Engineer: The site on this target, a coenzyme Q-binding protein COQ10 START domain-containing protein from Chloroflexota, is largely hydrophobic, with polar groups scattered through it. How does a 92-residue minibinder cover the oily surface while accommodating those groups?

The target is: MIAVSGSTHMTFHLPVSVADAFAFYSDMQRLIPYLPHIRLVKTHADNHLRVCYFAKELTAYDINIYCDILVETDPLEYAIRVMPHQVRPFIKPKAGIQAASTYGRYTSESLFFPDGNGTRLEYSLELSAELPEPWALKLIPDPVLNSIASHITNARIDEIAHQFIQQSAAAIPAWAANGKVLA

The starting binder is: MSRAERLAERLRRIAEEFVRENPDFKLYYFGAVPDDDGDYYFIIILSRPRGGHDGFTLFLFYSSSDDDDSSSSSDEEIVRRFLRSLRRWRRQ

This is the structural model for those sequences.
């Protein structure tokens, strides 16, 4: 089993009020398309989703990590938290010739604070999983393989956090002007 | 020196020369690993900078250790494939 782990924390400035920023980001299901490397697999309930982290690594090997997430909003503290909440049917870890899949833990926290006429968003993101080891990777010494897995995972987590906020934040002005409806 | 050792040395030299000519790239790992049947796997991992992080690629080759038609032309094909793969990856 390969330990997949990555985490990041980033600060962003949003050119809208705290209340508007919080309201925009509270509809996590509609924001999934802004998350690179993440796709919606199934909706269990309004705030309870199965998503899949996906990547193609080492040139040609597909990685799929399925995560059940529960989205909780706190309008008193202006906080949005995504937490693991596993639901049946469970994903069986599998390593094939061209792809591996497993279950993982995906967490995030968005904290919204006043920042002049806008909002400071403190965004944290973490992914972890135990990936089954495909045959070809067993030829690599464990210290080397774990080092590579850590570098790759942190790079992808940074991409997700950065691109998610940058791309979704670009939609806020149109959303605010259009009756607060996501396109 | 065995045939597998000669091929390993040749593949290593290619990787080292590539890194010398492309100083942002790094040779992260090189291994020549026998399997239980005495055949060899050659594993080369290179890295390069990508968007503030390292990008990695794996080159994996298999060579039979037996005396079948696993001639020097088979080894030459492995070498040619490695060179082509390095050039393709550099352009990406």
């Amino acid at each position: 089993m390969i330990a997949v782990s990555g985490s990041t924390h980033m600060t962003f400035h949003l050119p809208v009020s705290v209340a508007d920023a919080f309201a925009f980001y509270s509809d996590m299901q509609r924001l999934i398309p802004y998350l690179p490397h993440i796709r919606l697999v199934k909706t269990h309930a309004d705030n309870h989703l199965r998503v899949c982290y996906f990547a193609k690594e080492l040139t040609a090997y597909d990685i799929n990590i399925y995560c059940d997430i529960l989205v909780e909003t706190d309008p008193l503290e202006y906080a949005i938290r995504v937490m693991p909440h596993q639901v049946r049917p469970f994903i069986k870890p599998k390593a094939g010739i061209q792809a591996a899949s497993t279950y993982g833990r995906y967490t995030s926290e968005s904290l919204f604070f006043p920042d002049g006429n806008g909002t400071r968003l403190e965004y944290s993101l973490e992914l972890s999983a135990e990936l089954p080891e495909p045959w070809a990777l067993k030829l690599i010494p464990d210290p080397v393989l774990n080092s590579i897995a850590s570098h790759i995972t942190n790079a992808r987590i940074d991409e997700i956090a950065h691109q998610f906020i940058q791309q979704s934040a670009a939609a806020i002005p149109a959303w605010a002007a259009n009756g607060k409806v996501l396109a | 020196m065995s045939r597998a050792e000669r091929l390993a040395e040749r593949l290593r030299r290619i990787a080292e020369e590539f890194v010398r000519e492309n100083p942002d790239f790094k040779l992260y790992y090189f291994g020549a690993v026998p399997d239980d049947d005495g055949d060899y796997y050659f594993i080369i991992i290179l890295s390069r900078p990508r968007g503030g992080h390292d990008g990695f690629t794996l080159f994996l080759f298999y060579s039979s250790s037996d005396d079948d038609d696993s001639s020097s032309s088979s080894d030459e094909e492995i070498v040619r494939r490695f060179l082509r793969s390095l050039r393709r990856w550099r352009r990406q």

Analyst: It starts with three strands facing the target's helices and loops. The target offers a nonpolar stretch from W135 to V144, followed by a helical face that mixes I148, I152 and A155 with the more polar S147, H151 and D158. Every structure and outcome here comes from computation, and nothing is measured in an assay.

Engineer: What does Y to H at position 41, on the binder's second strand, do?

Analyst: It ranks about level with the start, which remains the running best. Tyrosine lies against the target's W135 and L139, while the smaller histidine keeps only L139. The W135 contact therefore seems dispensable.

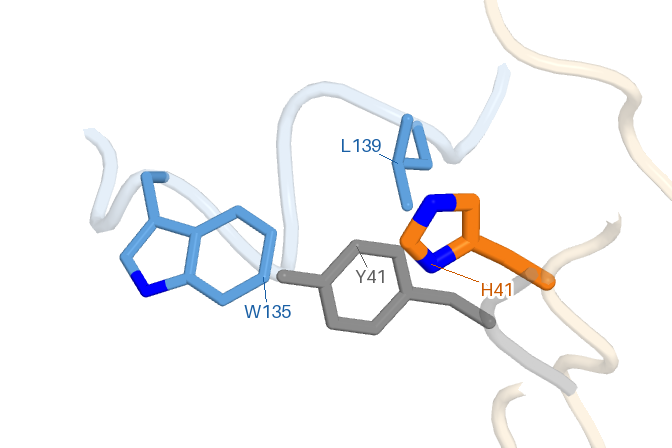
Y to H at position 41 beside target W135 and L139, with the old side chain gray, the new one orange and target residues blue. Each close-up shows one of several predicted models, with close polar atoms joined by dashes; the text goes by what most predictions agree on, which may be fewer bonds.

Engineer: What about I to R at position 43, D to P at 54 and L to V at 58?

Analyst: That variant ranks lower and has no reliable placement on the target. Binder I43 normally rests on target L139 and I140, whereas binder D54 and L58 only graze the surface. A charge among nonpolar groups or a proline in a strand could each do harm, but their effects can't be separated.

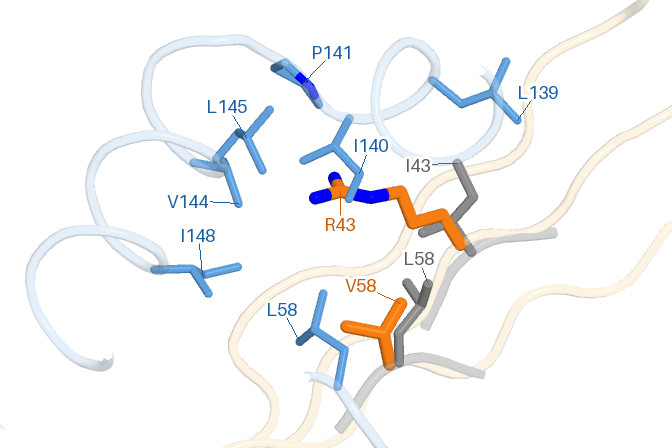
I to R at position 43 and L to V at 58, laid onto the earlier pose near target L58, L139 and I140.

Engineer: And T to Y at position 57, on the third strand?

Analyst: The calculation disfavors it, and the docking becomes uncertain. Threonine hydrogen-bonds to T59 in a target loop. Tyrosine also has a hydroxyl, but its long, rigid side chain probably fits that close approach poorly.

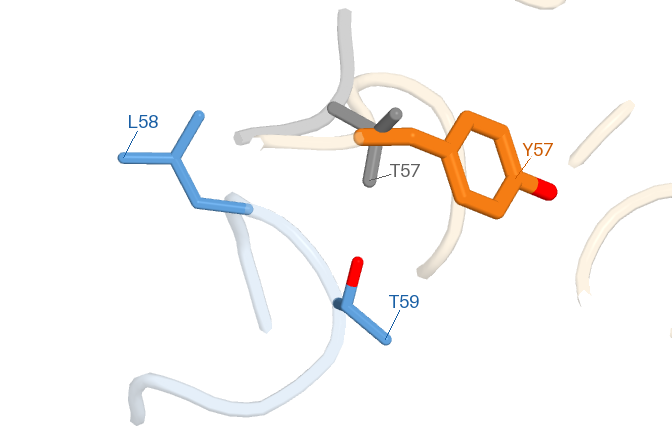
T to Y at position 57, with target L58 and T59.

Engineer: Next door, what happens with F to S at position 56?

Analyst: It ranks far lower. The phenylalanine ring sits against I148, H151 and I152 of the target helix, and with serine no dependable pose emerges. A small polar side chain presumably leaves that surface uncovered.

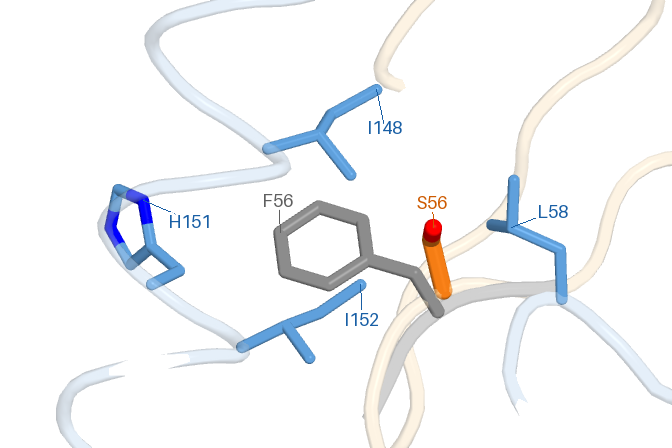
F to S at position 56, laid onto the earlier pose by target I148, H151 and I152.

Engineer: How does Y to I at position 29, on the first strand, fare?

Analyst: It is predicted to weaken binding greatly, and the binder's placement is left in doubt. Tyrosine covers the target's P141 and V144. Isoleucine is nonpolar too, so the likely loss is the reach and flat face of the ring.

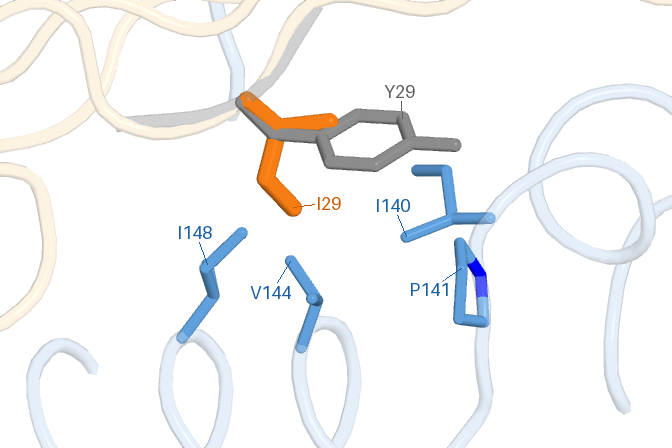
Y to I at position 29, laid onto the earlier pose near target P141 and V144.

Engineer: Take I to W at position 43, H to M at 53 and F to W at 56 together.

Analyst: They are strongly disfavored, with no trustworthy complex. The tryptophans may crowd surfaces that binder I43 and F56 already fit. Methionine also replaces a polar ring lying against target A155 and D158, so no single change can be blamed.

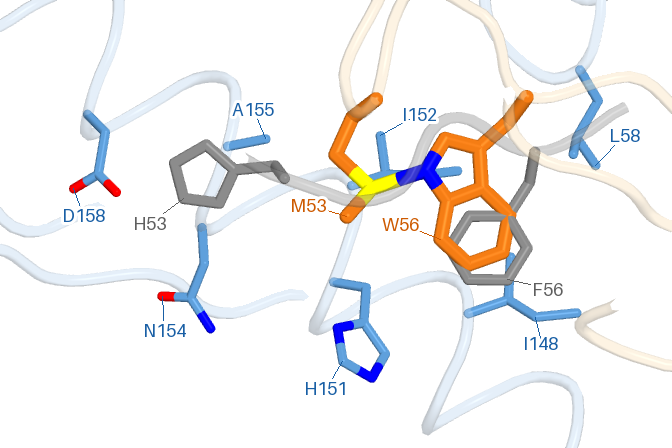
F to W at position 56 and H to M at 53, with target I148, H151, I152, A155 and D158.

Engineer: What of D to N at position 54, F to A at 56 and L to E at 58?

Analyst: This variant ranks far lower and finds no convincing pose. Alanine removes the ring from the target helix, as serine does, which might be enough. However, glutamate also puts a charge near target L58 and L137, and asparagine's share is unknown.

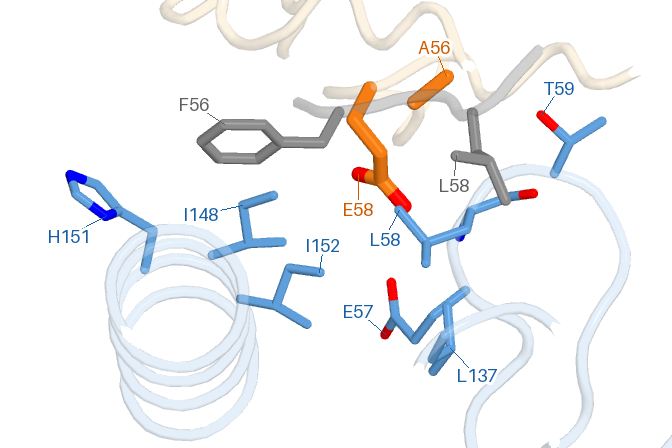
F to A at position 56 and L to E at 58, laid onto the earlier pose near target L58, L137, I148 and I152.

Engineer: Suppose we combine Y to H at position 41, F to V at 56 and L to Q at 60.

Analyst: The combination ranks lower, and its pose is uncertain. The histidine is neutral by itself, and binder L60 only brushes target A136 and L139. I suspect valine is too short to stand in for the ring at 56, though that change isn't isolated.

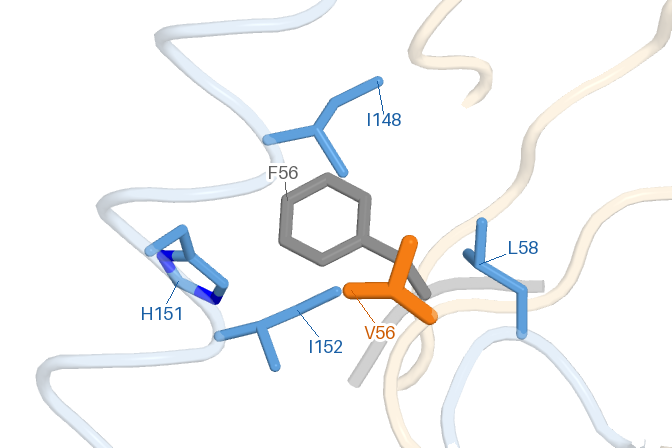
F to V at position 56, with target L58, I148, H151 and I152.

Engineer: And I to W at position 43, H to V at 53 and F to Y at 56?

Analyst: The prediction is for much weaker binding, without a credible docked structure. Tryptophan may be too bulky beside target L139 and I140, valine gives up histidine's polarity, and tyrosine brings a hydroxyl toward the target's isoleucines. Any of these could contribute.

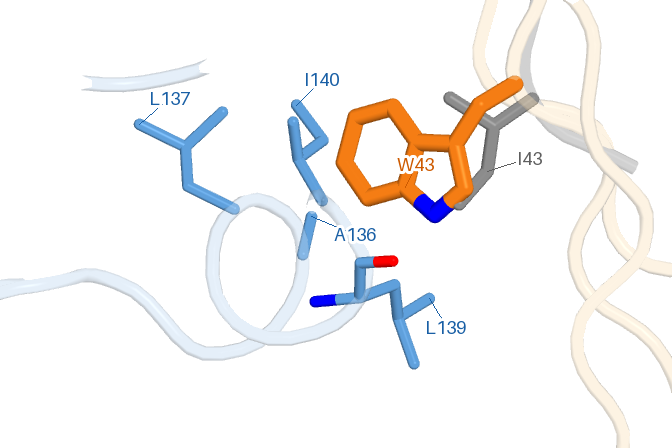
I to W at position 43, laid onto the earlier pose among target A136, L137, L139 and I140.

Engineer: On the first strand, what does Y to L at position 28 give?

Analyst: A lower rank, with the pose unresolved. Tyrosine hydrogen-bonds to target S147 while leaning on I148, which suits a spot where polar and nonpolar groups meet. Leucine can offer nonpolar contact but has no hydroxyl.

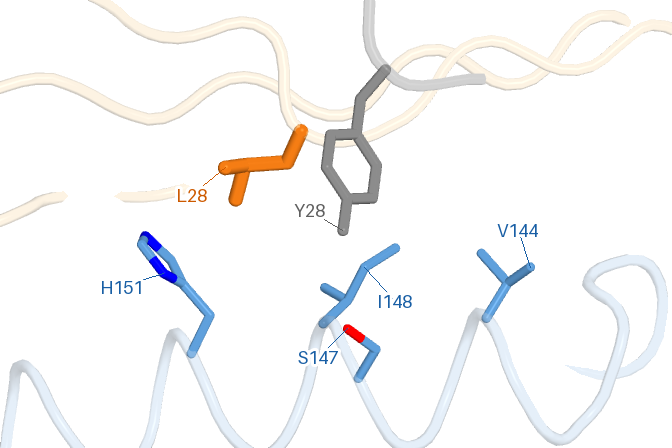
Y to L at position 28, with target V144, S147, I148 and H151.

Engineer: How about D to L at position 54?

Analyst: It ranks far higher and becomes the running best. Aspartate hardly reaches the target's H151, whereas leucine settles against it. A histidine ring has polar edges but a flat face that can accept a hydrocarbon, so leucine plausibly adds buried surface without the cost of stripping water from a charge.

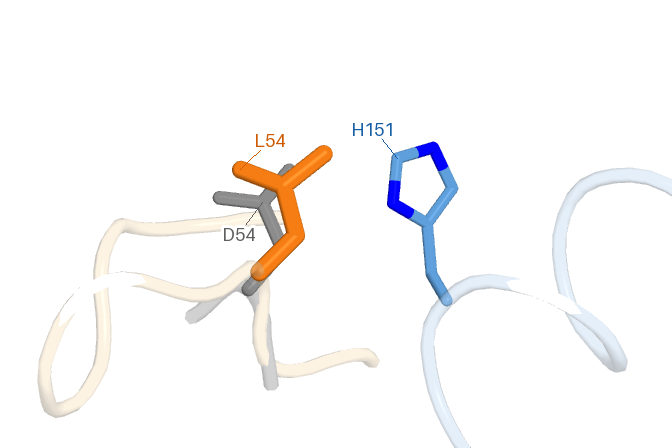
D to L at position 54, beside target H151.

Engineer: With L54 in place, what does Y to W at position 29 do?

Analyst: The calculation strongly disfavors it. The binder adopts a different pose, in which tryptophan touches and hydrogen-bonds to target H151 instead of covering P141 and V144. The larger ring may not fit the original spot, and a new hydrogen bond is no guarantee of a better interface.

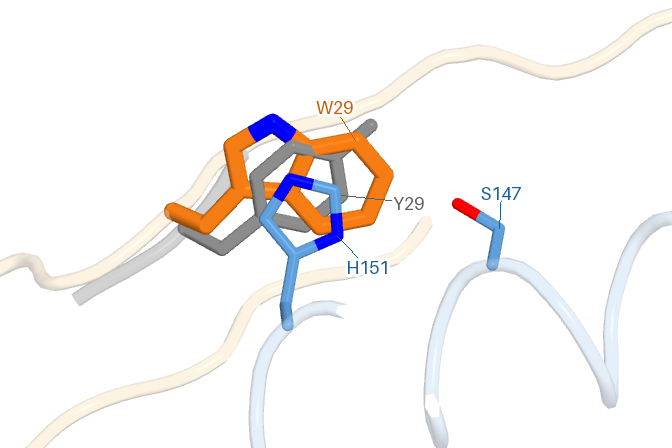
Y to W at position 29, with the old binder laid onto the new pose near target S147 and H151.

Engineer: What about M to L at position 1?

Analyst: The rank is essentially unchanged, so methionine stays. Neither side chain makes lasting contact with the target from this terminal loop, which fits the lack of effect.

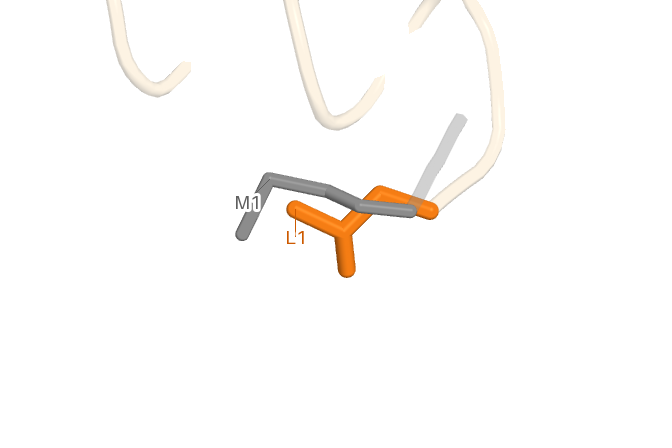
M to L at position 1, with no target residue close enough to draw.

Engineer: Consider Y to H at position 41, F to Y at 42 and G to D at 55.

Analyst: The calculation favors this variant, and all three changes enter the running best. Binder H41 again keeps target L139 and gives up W135, while positions 42 and 55 have no steady contact before or after. The contacts don't explain the gain. Histidine alone is neutral in the starting design, so the other changes may matter, but none can be credited individually.

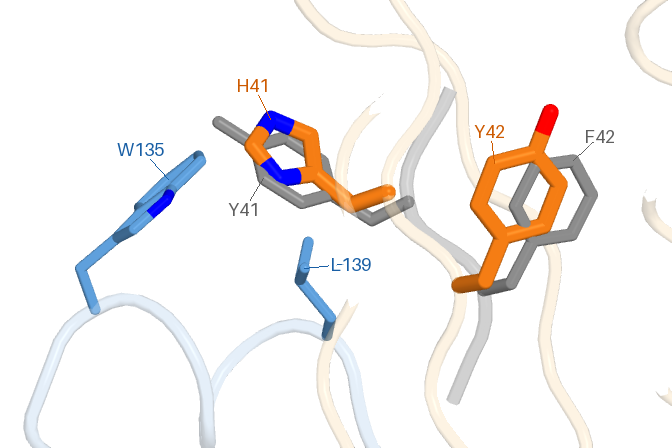
Y to H at position 41 and F to Y at 42, with target W135 and L139.

Engineer: On that background, what follows from L to I at position 54?

Analyst: It ranks lower, so leucine stays. Both isomers lie against target H151, and the contacts alone don't distinguish them. Isoleucine branches closer to the backbone and may meet the ring less snugly.

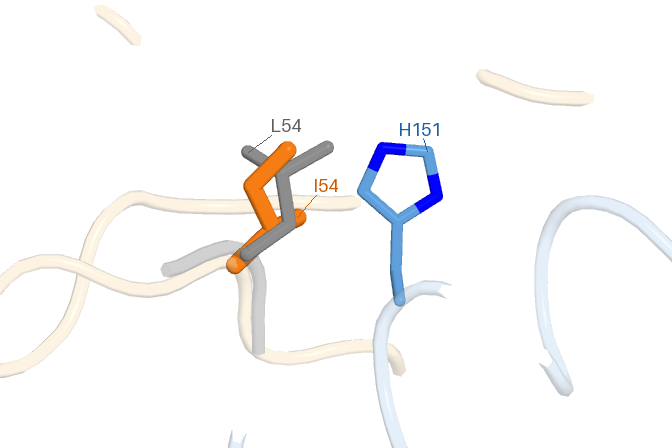
L to I at position 54, beside target H151.

Engineer: And Y to S at position 28?

Analyst: That is predicted to weaken binding. Here tyrosine touches target V144 and I148 and hydrogen-bonds to S147, but serine holds no steady contact, and binder L54 loses H151 as well. Taken with the leucine variant, this suggests that the position needs both the ring and a hydroxyl held at its tip.

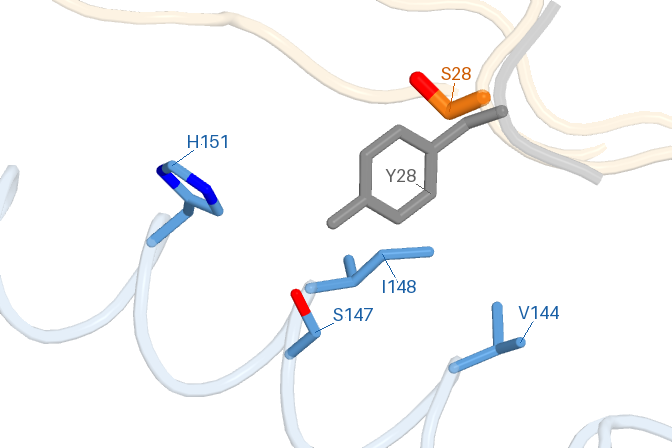
Y to S at position 28, with target V144, S147, I148 and H151.

Engineer: What happens with Y to E at position 29, I to E at 43 and L to P at 58?

Analyst: The variant falls far lower in rank and cannot be placed reliably. Glutamates replace side chains covering target L139, I140, P141 and V144. Proline replaces a leucine that now meets target L58 and Y61, and it may distort the strand. Burying charges is probably costly too, but the effects are entangled.

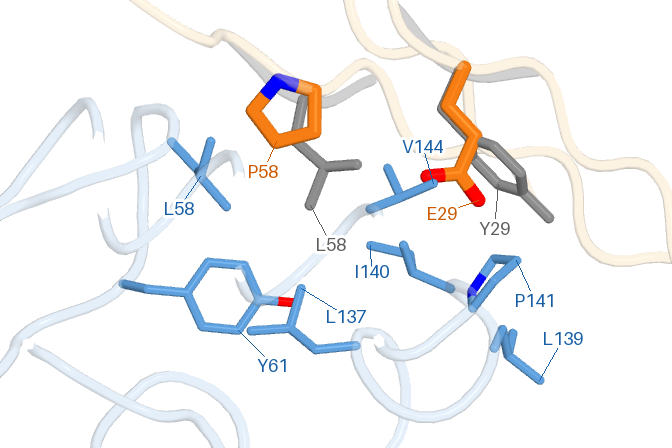
L to P at position 58 and Y to E at 29, laid onto the earlier pose near target L58, Y61, I140, P141 and V144.

Engineer: How does L to H at position 60 come out?

Analyst: It ranks higher and joins the running best. Leucine skims target Y61 and A136, and histidine skims only A136, so no new contact accounts for the gain. A more polar residue may simply suit the rim of the interface.

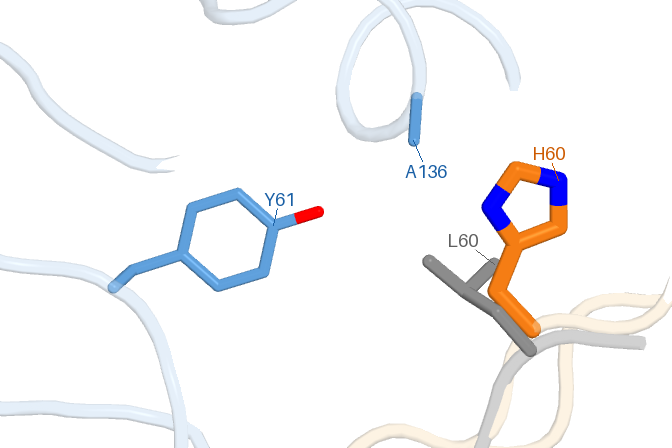
L to H at position 60, with target Y61 and A136.

Engineer: Which design is best overall?

Analyst: The one carrying H41, Y42, L54, D55 and H60. It ranks far higher than the start and has a confidently predicted interface.

Its sequence is: MSRAERLAERLRRIAEEFVRENPDFKLYYFGAVPDDDGDYHYIIILSRPRGGHLDFTLFHFYSSSDDDDSSSSSDEEIVRRFLRSLRRWRRQ

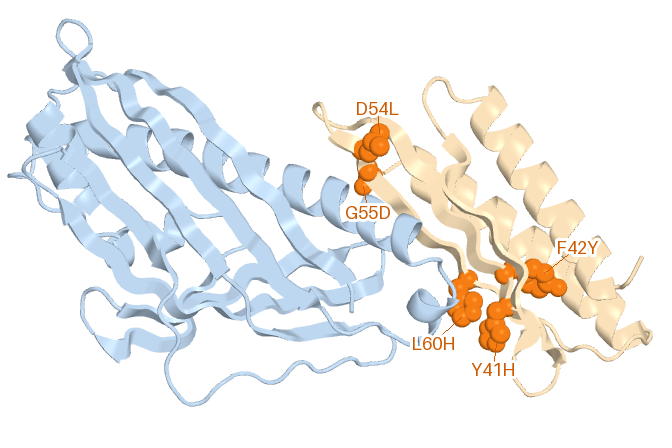
The whole final complex, with the target pale blue, the binder pale orange and side chains that differ from the start as orange spheres.

Engineer: So what does this target want from a binder?

Analyst: The predictions favor a closely fitted nonpolar core. Binder F56 covers target I148, H151 and I152, binder Y29 covers I140, P141 and V144, and leucine at 54 meets H151. Binder V33, I43, I45 and L58 add nonpolar contact, though no variant changes any of them alone.

Polar groups are favored where they have partners: binder Y28 with target S147, binder T57 with target T59, and, in the final model, binder H53 with target D158. Histidine is accommodated at the edges, at positions 41 and 60.

The calculations argue against removing the rings at 28, 29 and 56, or enlarging the side chains at 29 and 57. With less certainty, because those changes come in groups, they also disfavor charges on the hydrophobic patch, tryptophan at 43 or 56, and proline in the third strand.